# Shaping a nanobody interface against a DUF5622 protein

A phenylalanine sits on a strand of the DUF5622 domain-containing protein from Thermoprotei, the target in this example. Around it lie aliphatic strand residues, a helix and loops, which together form the site facing a nanobody binder.

Target sequence: MKALIRIVGGAHRIKEIYDSYVKEIKEYNNQIKHTGFYLMPVRKTVKKSRKDPSKVKYNYYYGRYWYLYISTKERGIYVYVGKEKPLESLPDPPKNPLEGVEIIYDGNDILIPEDQFEKVKDLFKGYTSIVEGSKKK

Starting nanobody: QVQLQESGGGLVQPGGSLRLSCAASGFTVSDLYMRWYRQAPGEEREFVAFITPGDGRTNYADSVKGRFTISRDNGKNTLYLQMNSLKPEDTAVYFCVALVTGGDWSWGQGTQVTVSS

A model of the two together, with the target as the first chain:
Amino acid sequence: MKALIRIVGGAHRIKEIYDSYVKEIKEYNNQIKHTGFYLMPVRKTVKKSRKDPSKVKYNYYYGRYWYLYISTKERGIYVYVGKEKPLESLPDPPKNPLEGVEIIYDGNDILIPEDQFEKVKDLFKGYTSIVEGSKKK
Amino acid sequence: QVQLQESGGGLVQPGGSLRLSCAASGFTVSDLYMRWYRQAPGEEREFVAFITPGDGRTNYADSVKGRFTISRDNGKNTLYLQMNSLKPEDTAVYFCVALVTGGDWSWGQGTQVTVSS
Repeated sequence: MKALIRIVGGAHRIKEIYDSYVKEIKEYNNQIKHTGFYLMPVRKTVKKSRKDPSKVKYNYYYGRYWYLYISTKERGIYVYVGKEKPLESLPDPPKNPLEGVEIIYDGNDILIPEDQFEKVKDLFKGYTSIVEGSKKK
Repeated sequence: QVQLQESGGGLVQPGGSLRLSCAASGFTVSDLYMRWYRQAPGEEREFVAFITPGDGRTNYADSVKGRFTISRDNGKNTLYLQMNSLKPEDTAVYFCVALVTGGDWSWGQGTQVTVSS
């Protein structure tokens, strides 16, 4: 079991990073609007416990799912087309700066596995980082 | 270079069935996003059905859901639209459409479907 890195006050930084990424995706979608393709900036999913439906868990996926917009007589619809860039001639979408990084929230702080934190530590420059997590290994 | 040729249209009674074909050249039908559209006289073009490359996920306009089926046959390089329980309001020119390199949609010339008693 790998150590966790606590980033003191890091929840605020995560919000800044994702807000900026969402803006980049929205600009990207505007650039490719003529194709009808659309990269969902953020998708929220909800998981309810079977034992206690009042318990819910939210998962957020940024820049992961592609859709195609289709105008119909009655309404527009978005058809899911996959997780990969759907057409090679499209410009590459903005890269998710936290791709592959597991983030655990603890109040205003976050916890990131040490090996994943090394990949993105520059994003948290100026924040206090504390090695913690499992002392058992 | 992409070419699409529709066929199989005609006159059919309400409640009848037709199968439209779209012979494709310049690409393999399973490699591109493909659609059927239709246009009735004096109307805008209307989405009918959609199929994704590879895994072949489908989607339909509400007006045809449950009655029409989009499919393809890679061996014949052909896209199909099976139309069942046809109604007078299904009367239109039906177009096969493919998404080509560069992000543009290429359209066939259309085939007429007339549903009339």

Residues are numbered sequentially along each chain, without an antibody numbering scheme. All structures here are computed predictions, and each effect is judged from the modelled interface rather than measured. Every mutant is made from the baseline, the best design so far, and compared with it.

## The strand face

The first mutant, L99E, alters a binder CDR3 leucine that rests against target F37 and L87. The predicted effect is negative, and the baseline stays. No reliable pose emerges, probably because glutamate brings a charge against two nonpolar side chains that cannot compensate for its loss of water.

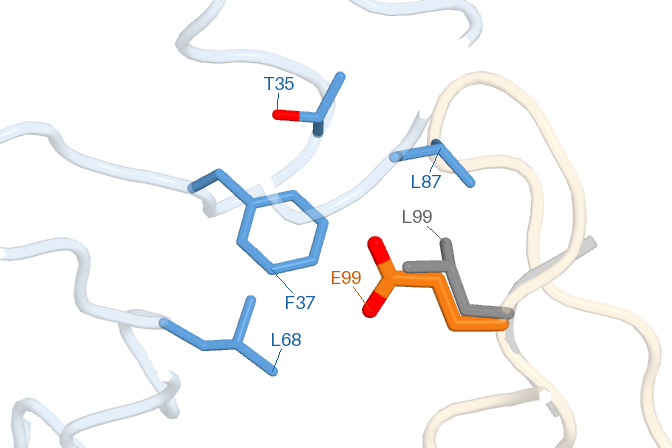
L99E laid onto the earlier pose, with the old side chain gray, the new one orange, and target T35, F37, L68 and L87 blue. Dashes in these pictures mark polar contacts in a single prediction; the description keeps to bonds found in a majority of the models.

In CDR2, N59P replaces an asparagine that contacts target V79. Here the predicted effect is positive, and P59 enters the baseline. Proline touches the same valine, so the gain may come from a less polar contact or a stiffer backbone.

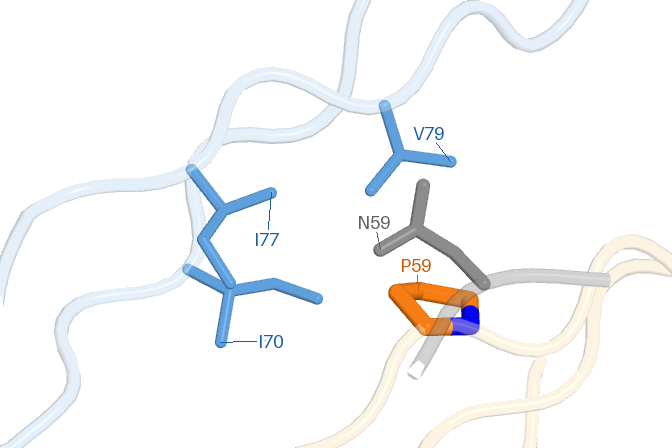
N59P beside target I70, I77 and V79.

R57Y+P59N restores that asparagine opposite V79 and replaces a CDR2 arginine that touches target V79 and Y80 and hydrogen-bonds to the Y80 backbone. The predicted effect is strongly negative, and both replacements are dropped. The mutant cannot be placed with confidence. Giving up proline presumably costs something, but the starting design also has N59, which suggests that the bulky tyrosine adds to the harm.

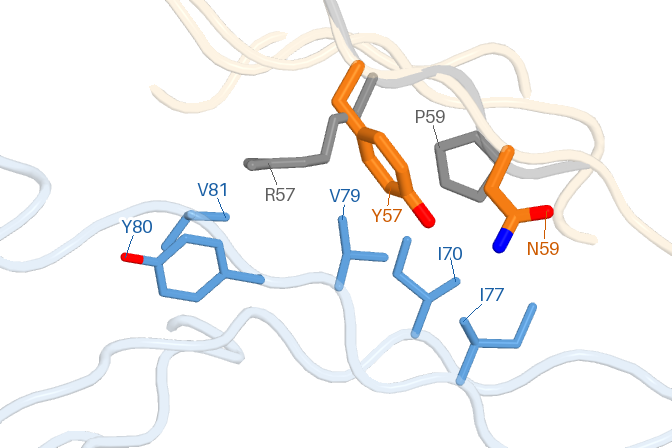
R57Y+P59N laid onto the earlier pose, near target V79, Y80 and V81.

F50L changes a CDR2 phenylalanine lying across target L68, I70 and V79. With a positive predicted effect, it joins P59 in the baseline. Leucine keeps L68 and I70 but lets go of V79. Binder Y33 gains contact with L68, while binder W105 loses it and R57 stops packing against Y80. A smaller hydrophobic side chain may let neighbouring residues settle more comfortably on the strands.

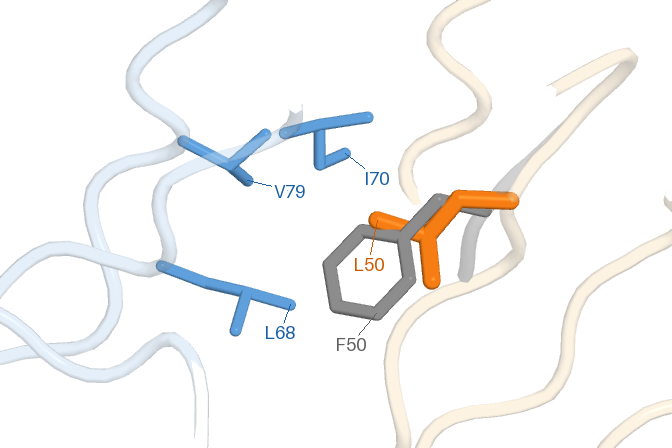
F50L against target L68, I70 and V79.

## The CDR loops across the site

Y33E+R57P replaces the CDR1 tyrosine that spans target F37, L68 and V81, together with the arginine bonded to the Y80 backbone. The predicted effect is strongly negative, so the baseline stands. No dependable pose is found, and either replacement could be responsible: glutamate puts charge on a hydrophobic patch, and proline cannot donate a hydrogen bond.

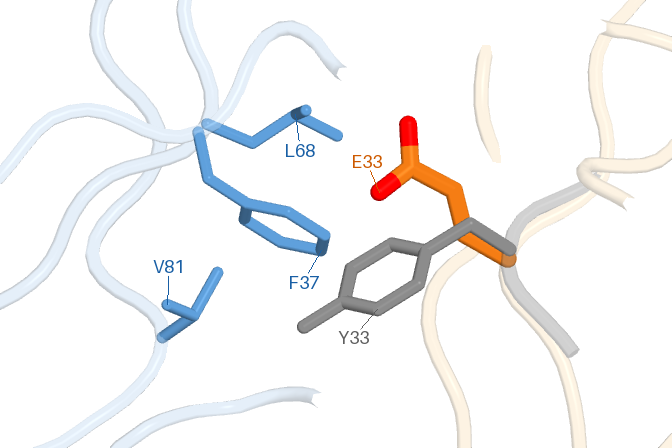
Y33E laid onto the earlier pose, facing target F37, L68 and V81.

Y33R+G102S changes the same tyrosine and a CDR3 glycine that grazes target H34 and S89. This pair has a large negative predicted effect and is discarded. Its placement is uncertain. Arginine seems a poor match for the nonpolar patch, although the serine's share cannot be separated.

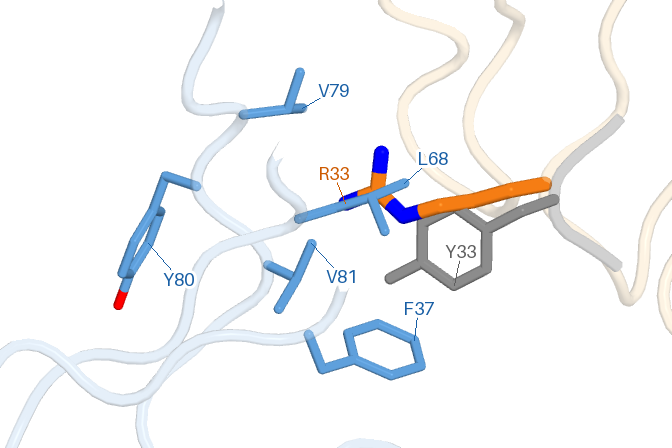
Y33R laid onto the earlier pose, near target F37, L68 and V81.

T101S removes a methyl group from a CDR3 residue with no lasting target contact. The predicted effect is neutral, and threonine stays. Serine makes no stable contact either, which probably explains the indifference.

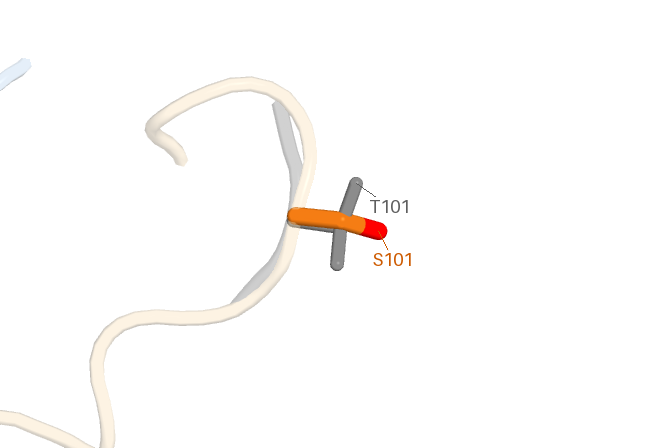
T101S, with no target residue close enough to draw.

L50E puts an acid in place of the binder leucine resting on target L68 and I70. The predicted effect is sharply negative, and leucine is retained. The model offers no trustworthy pose, plausibly because a carboxylate finds no partner among these aliphatic side chains.

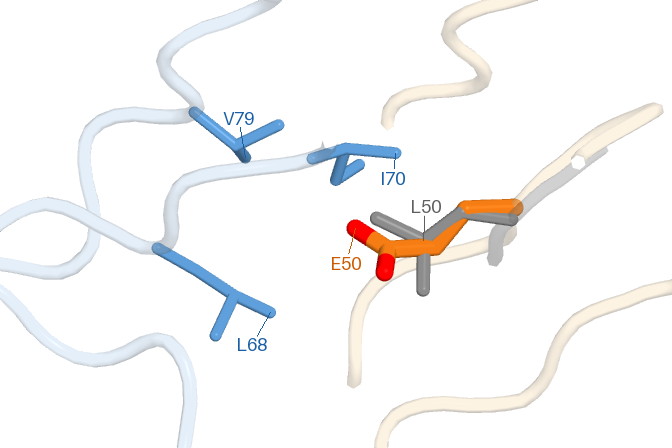
L50E near target L68, I70 and V79.

R35I replaces a CDR1 arginine that only brushes target L68, Y69 and I70. A strongly negative predicted effect rules it out. Isoleucine makes no steady target contact, binder L50 loses L68, and binder D62 loses its contact with target E74. The arginine's light contacts hardly explain so large a cost, but the short, branched replacement may shift how the nanobody sits.

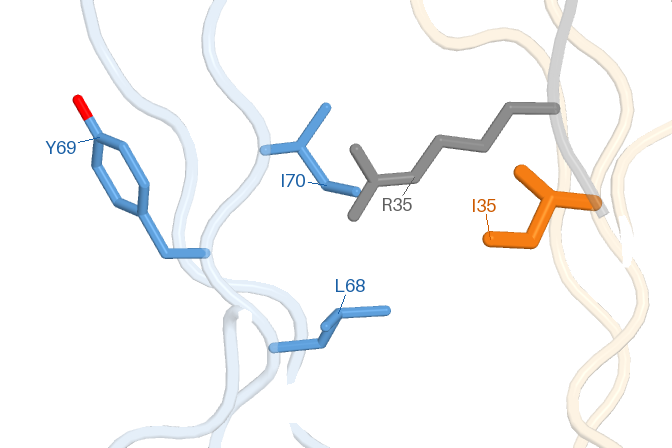
R35I beside target L68, Y69 and I70.

R57Q+G103D alters the arginine bonded to the Y80 backbone and a CDR3 glycine skimming target H34, T35, L87 and S89. The predicted effect is negligible, and neither is adopted. Glutamine preserves the hydrogen bond, while aspartate grazes only H34. Elsewhere, binder L50 gains V79 and binder E46 stops packing against target K73. Position 57 may need a hydrogen-bond donor more than a positive charge.

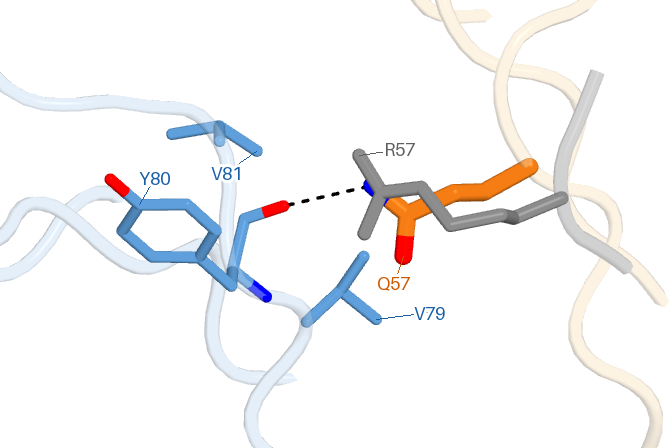
R57Q alongside target V79, Y80 and V81.

Y33M+R57E exchanges the ring on target F37, L68 and V81 for a flexible chain, and the donor to Y80 for an acid. The predicted effect is strongly negative, leaving the baseline unchanged. No convincing pose results. Methionine is hydrophobic but lacks a flat face, and a carboxylate cannot donate the hydrogen bond, so both may contribute.

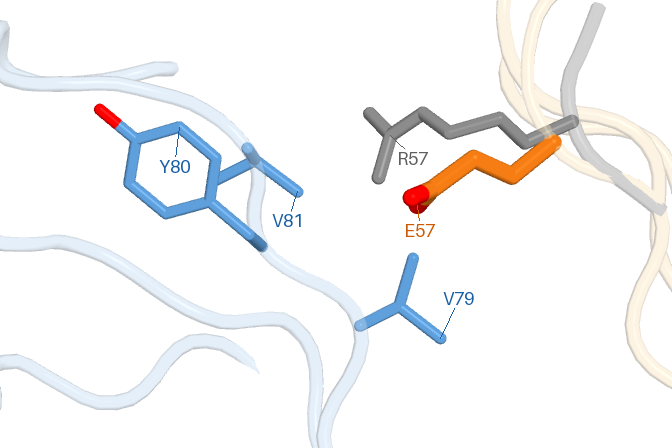
R57E laid onto the earlier pose, by target V79, Y80 and V81.

Y33L+G102Q puts leucine over that same patch and glutamine in place of the glycine near target H34 and S89. The pair is rejected for a large negative predicted effect. Again the pose is unresolved. Hydrophobicity alone may be insufficient at position 33, though every mutant there carries a second replacement.

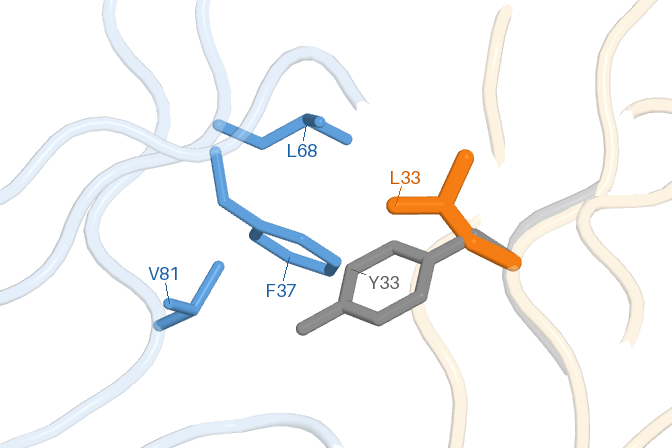
Y33L laid onto the earlier pose, opposite target F37, L68 and V81.

## Contacts along the target's strands

L99I moves the branch point of the binder side chain touching target F37. The predicted effect is essentially nil, so leucine remains. Isoleucine still meets F37, and binder R35 now packs against L68. Set beside L99E, this suggests that nonpolar character matters more here than exact shape.

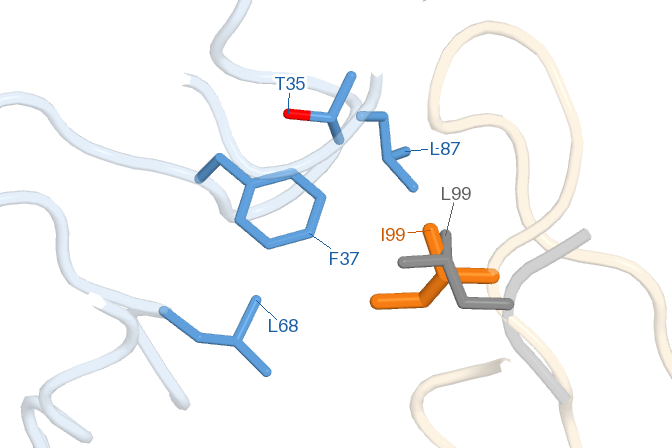
L99I among target T35, F37, L68 and L87.

L50K introduces a basic side chain where leucine meets target L68 and I70. Its predicted effect is strongly negative, and it is set aside. Like glutamate, lysine yields no reliable pose, implying that this patch tolerates neither sign of charge.

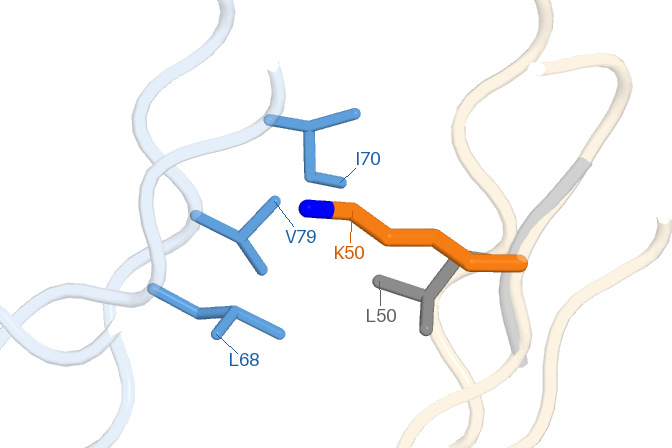
L50K laid onto the earlier pose, near target L68, I70 and V79.

R35Y+P59Y substitutes tyrosines for the arginine brushing target L68, Y69 and I70 and the proline on V79. Together their predicted effect is neutral, and the baseline holds. Binder Y35 grazes L68 and Y59 rests on V79, while L50 loses L68 and W105 loses a hydrogen bond to the target T35 backbone. Tyrosine may preserve a reach at position 35 that isoleucine lacks, although the two replacements could also offset each other.

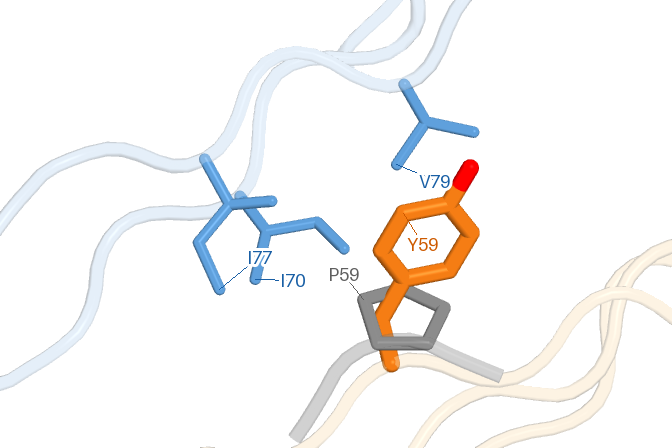
P59Y beside target I70, I77 and V79.

## The helix, the loop and the adjoining strands

G102F+G103H adds rings to two CDR3 glycines. Both lightly touch target H34 and S89, and G103 also skims T35 and L87. The predicted effect is strongly positive, and the pair enters the baseline.

F102 nestles against I32, H34 and T35 of the target helix and S89, L90 and P91 of the loop, with backbone hydrogen bonds to H34 and S89. Binder L99 and W105 gain contact with T35, and W105 bonds to the H34 backbone, while packing of E46 on K73 and of L50 on L68 is lost. Filling the space between helix and loop probably drives the gain. H103 has no steady target contact, but it may shape CDR3, so the credit belongs to the pair.

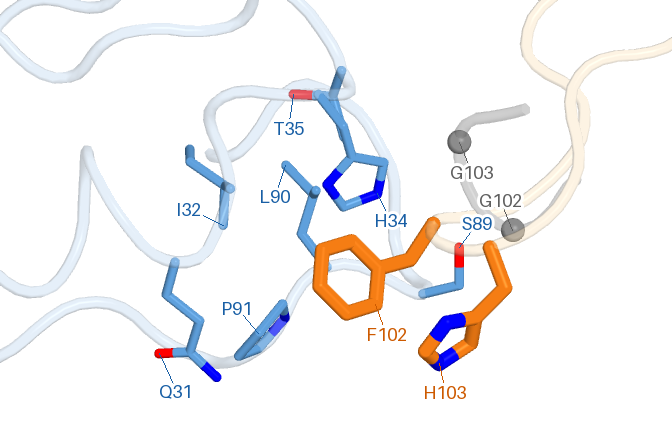
G102F+G103H with target Q31, I32, H34, T35, S89, L90 and P91.

L50P replaces the leucine that now rests only on target I70. The predicted effect is heavily negative, and leucine stays. No confident placement is obtained. Although nonpolar, proline is short and lacks a backbone NH, so it may both miss I70 and distort the binder's own strand.

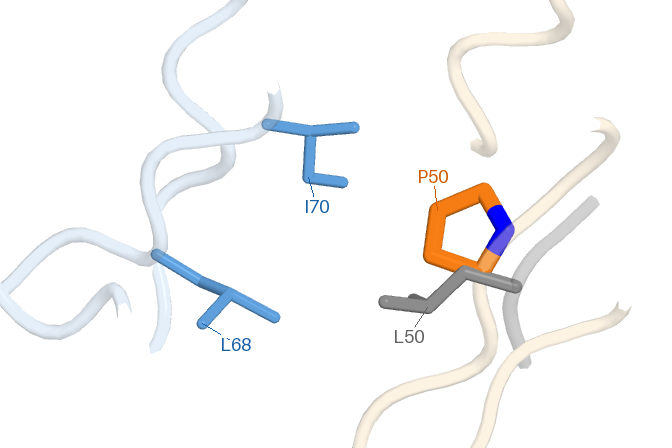
L50P near target L68 and I70.

V100I lengthens a CDR3 valine in glancing contact with target L87. The predicted effect is neutral, and valine is kept. Isoleucine touches L87 just as lightly, so its extra carbon apparently finds nothing to fill.

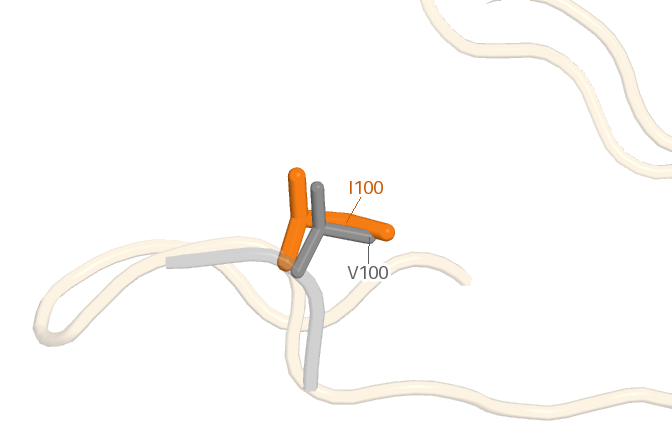
V100I, with no target residue near enough to draw.

## The whole interface

The best design carries F50L+N59P+G102F+G103H. Its interface is confidently modelled and predicted to be far better than that of the starting nanobody.

Final sequence: QVQLQESGGGLVQPGGSLRLSCAASGFTVSDLYMRWYRQAPGEEREFVALITPGDGRTPYADSVKGRFTISRDNGKNTLYLQMNSLKPEDTAVYFCVALVTFHDWSWGQGTQVTVSS

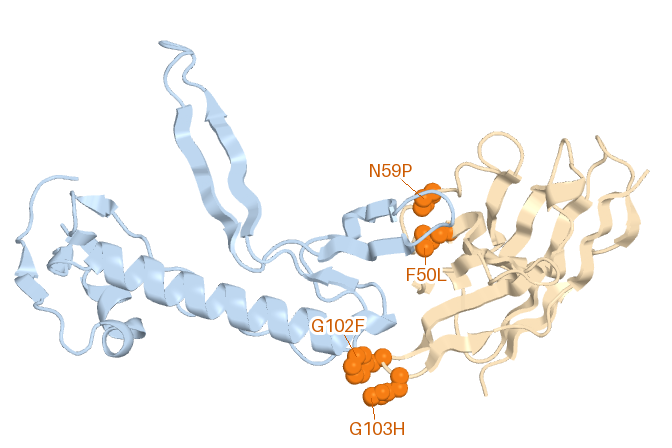
The final complex, with the target pale blue, the binder pale orange and side chains that differ from the start as orange spheres.

The predictions favor a binder that covers the target's strands with largely nonpolar side chains: tyrosine at 33 over F37, L68 and V81, leucine at 50 on I70, proline at 59 on V79, and leucine or isoleucine at 99 on F37. They especially favor F102 paired with H103, with the phenyl ring bridging the target's helix and loop.

Around this core, they favor a donor such as arginine or glutamine at 57 for the Y80 backbone, and arginine over isoleucine at 35. In the unvaried framework, binder F47 lies on target I70 and T72, while E46 and D62 form salt bridges with target K73 and R75, respectively. Conservative replacements at 100 and 101 make little difference. The predictions argue against charge or proline at 50, an acid at 99 and, on the evidence of paired replacements only, giving up Y33.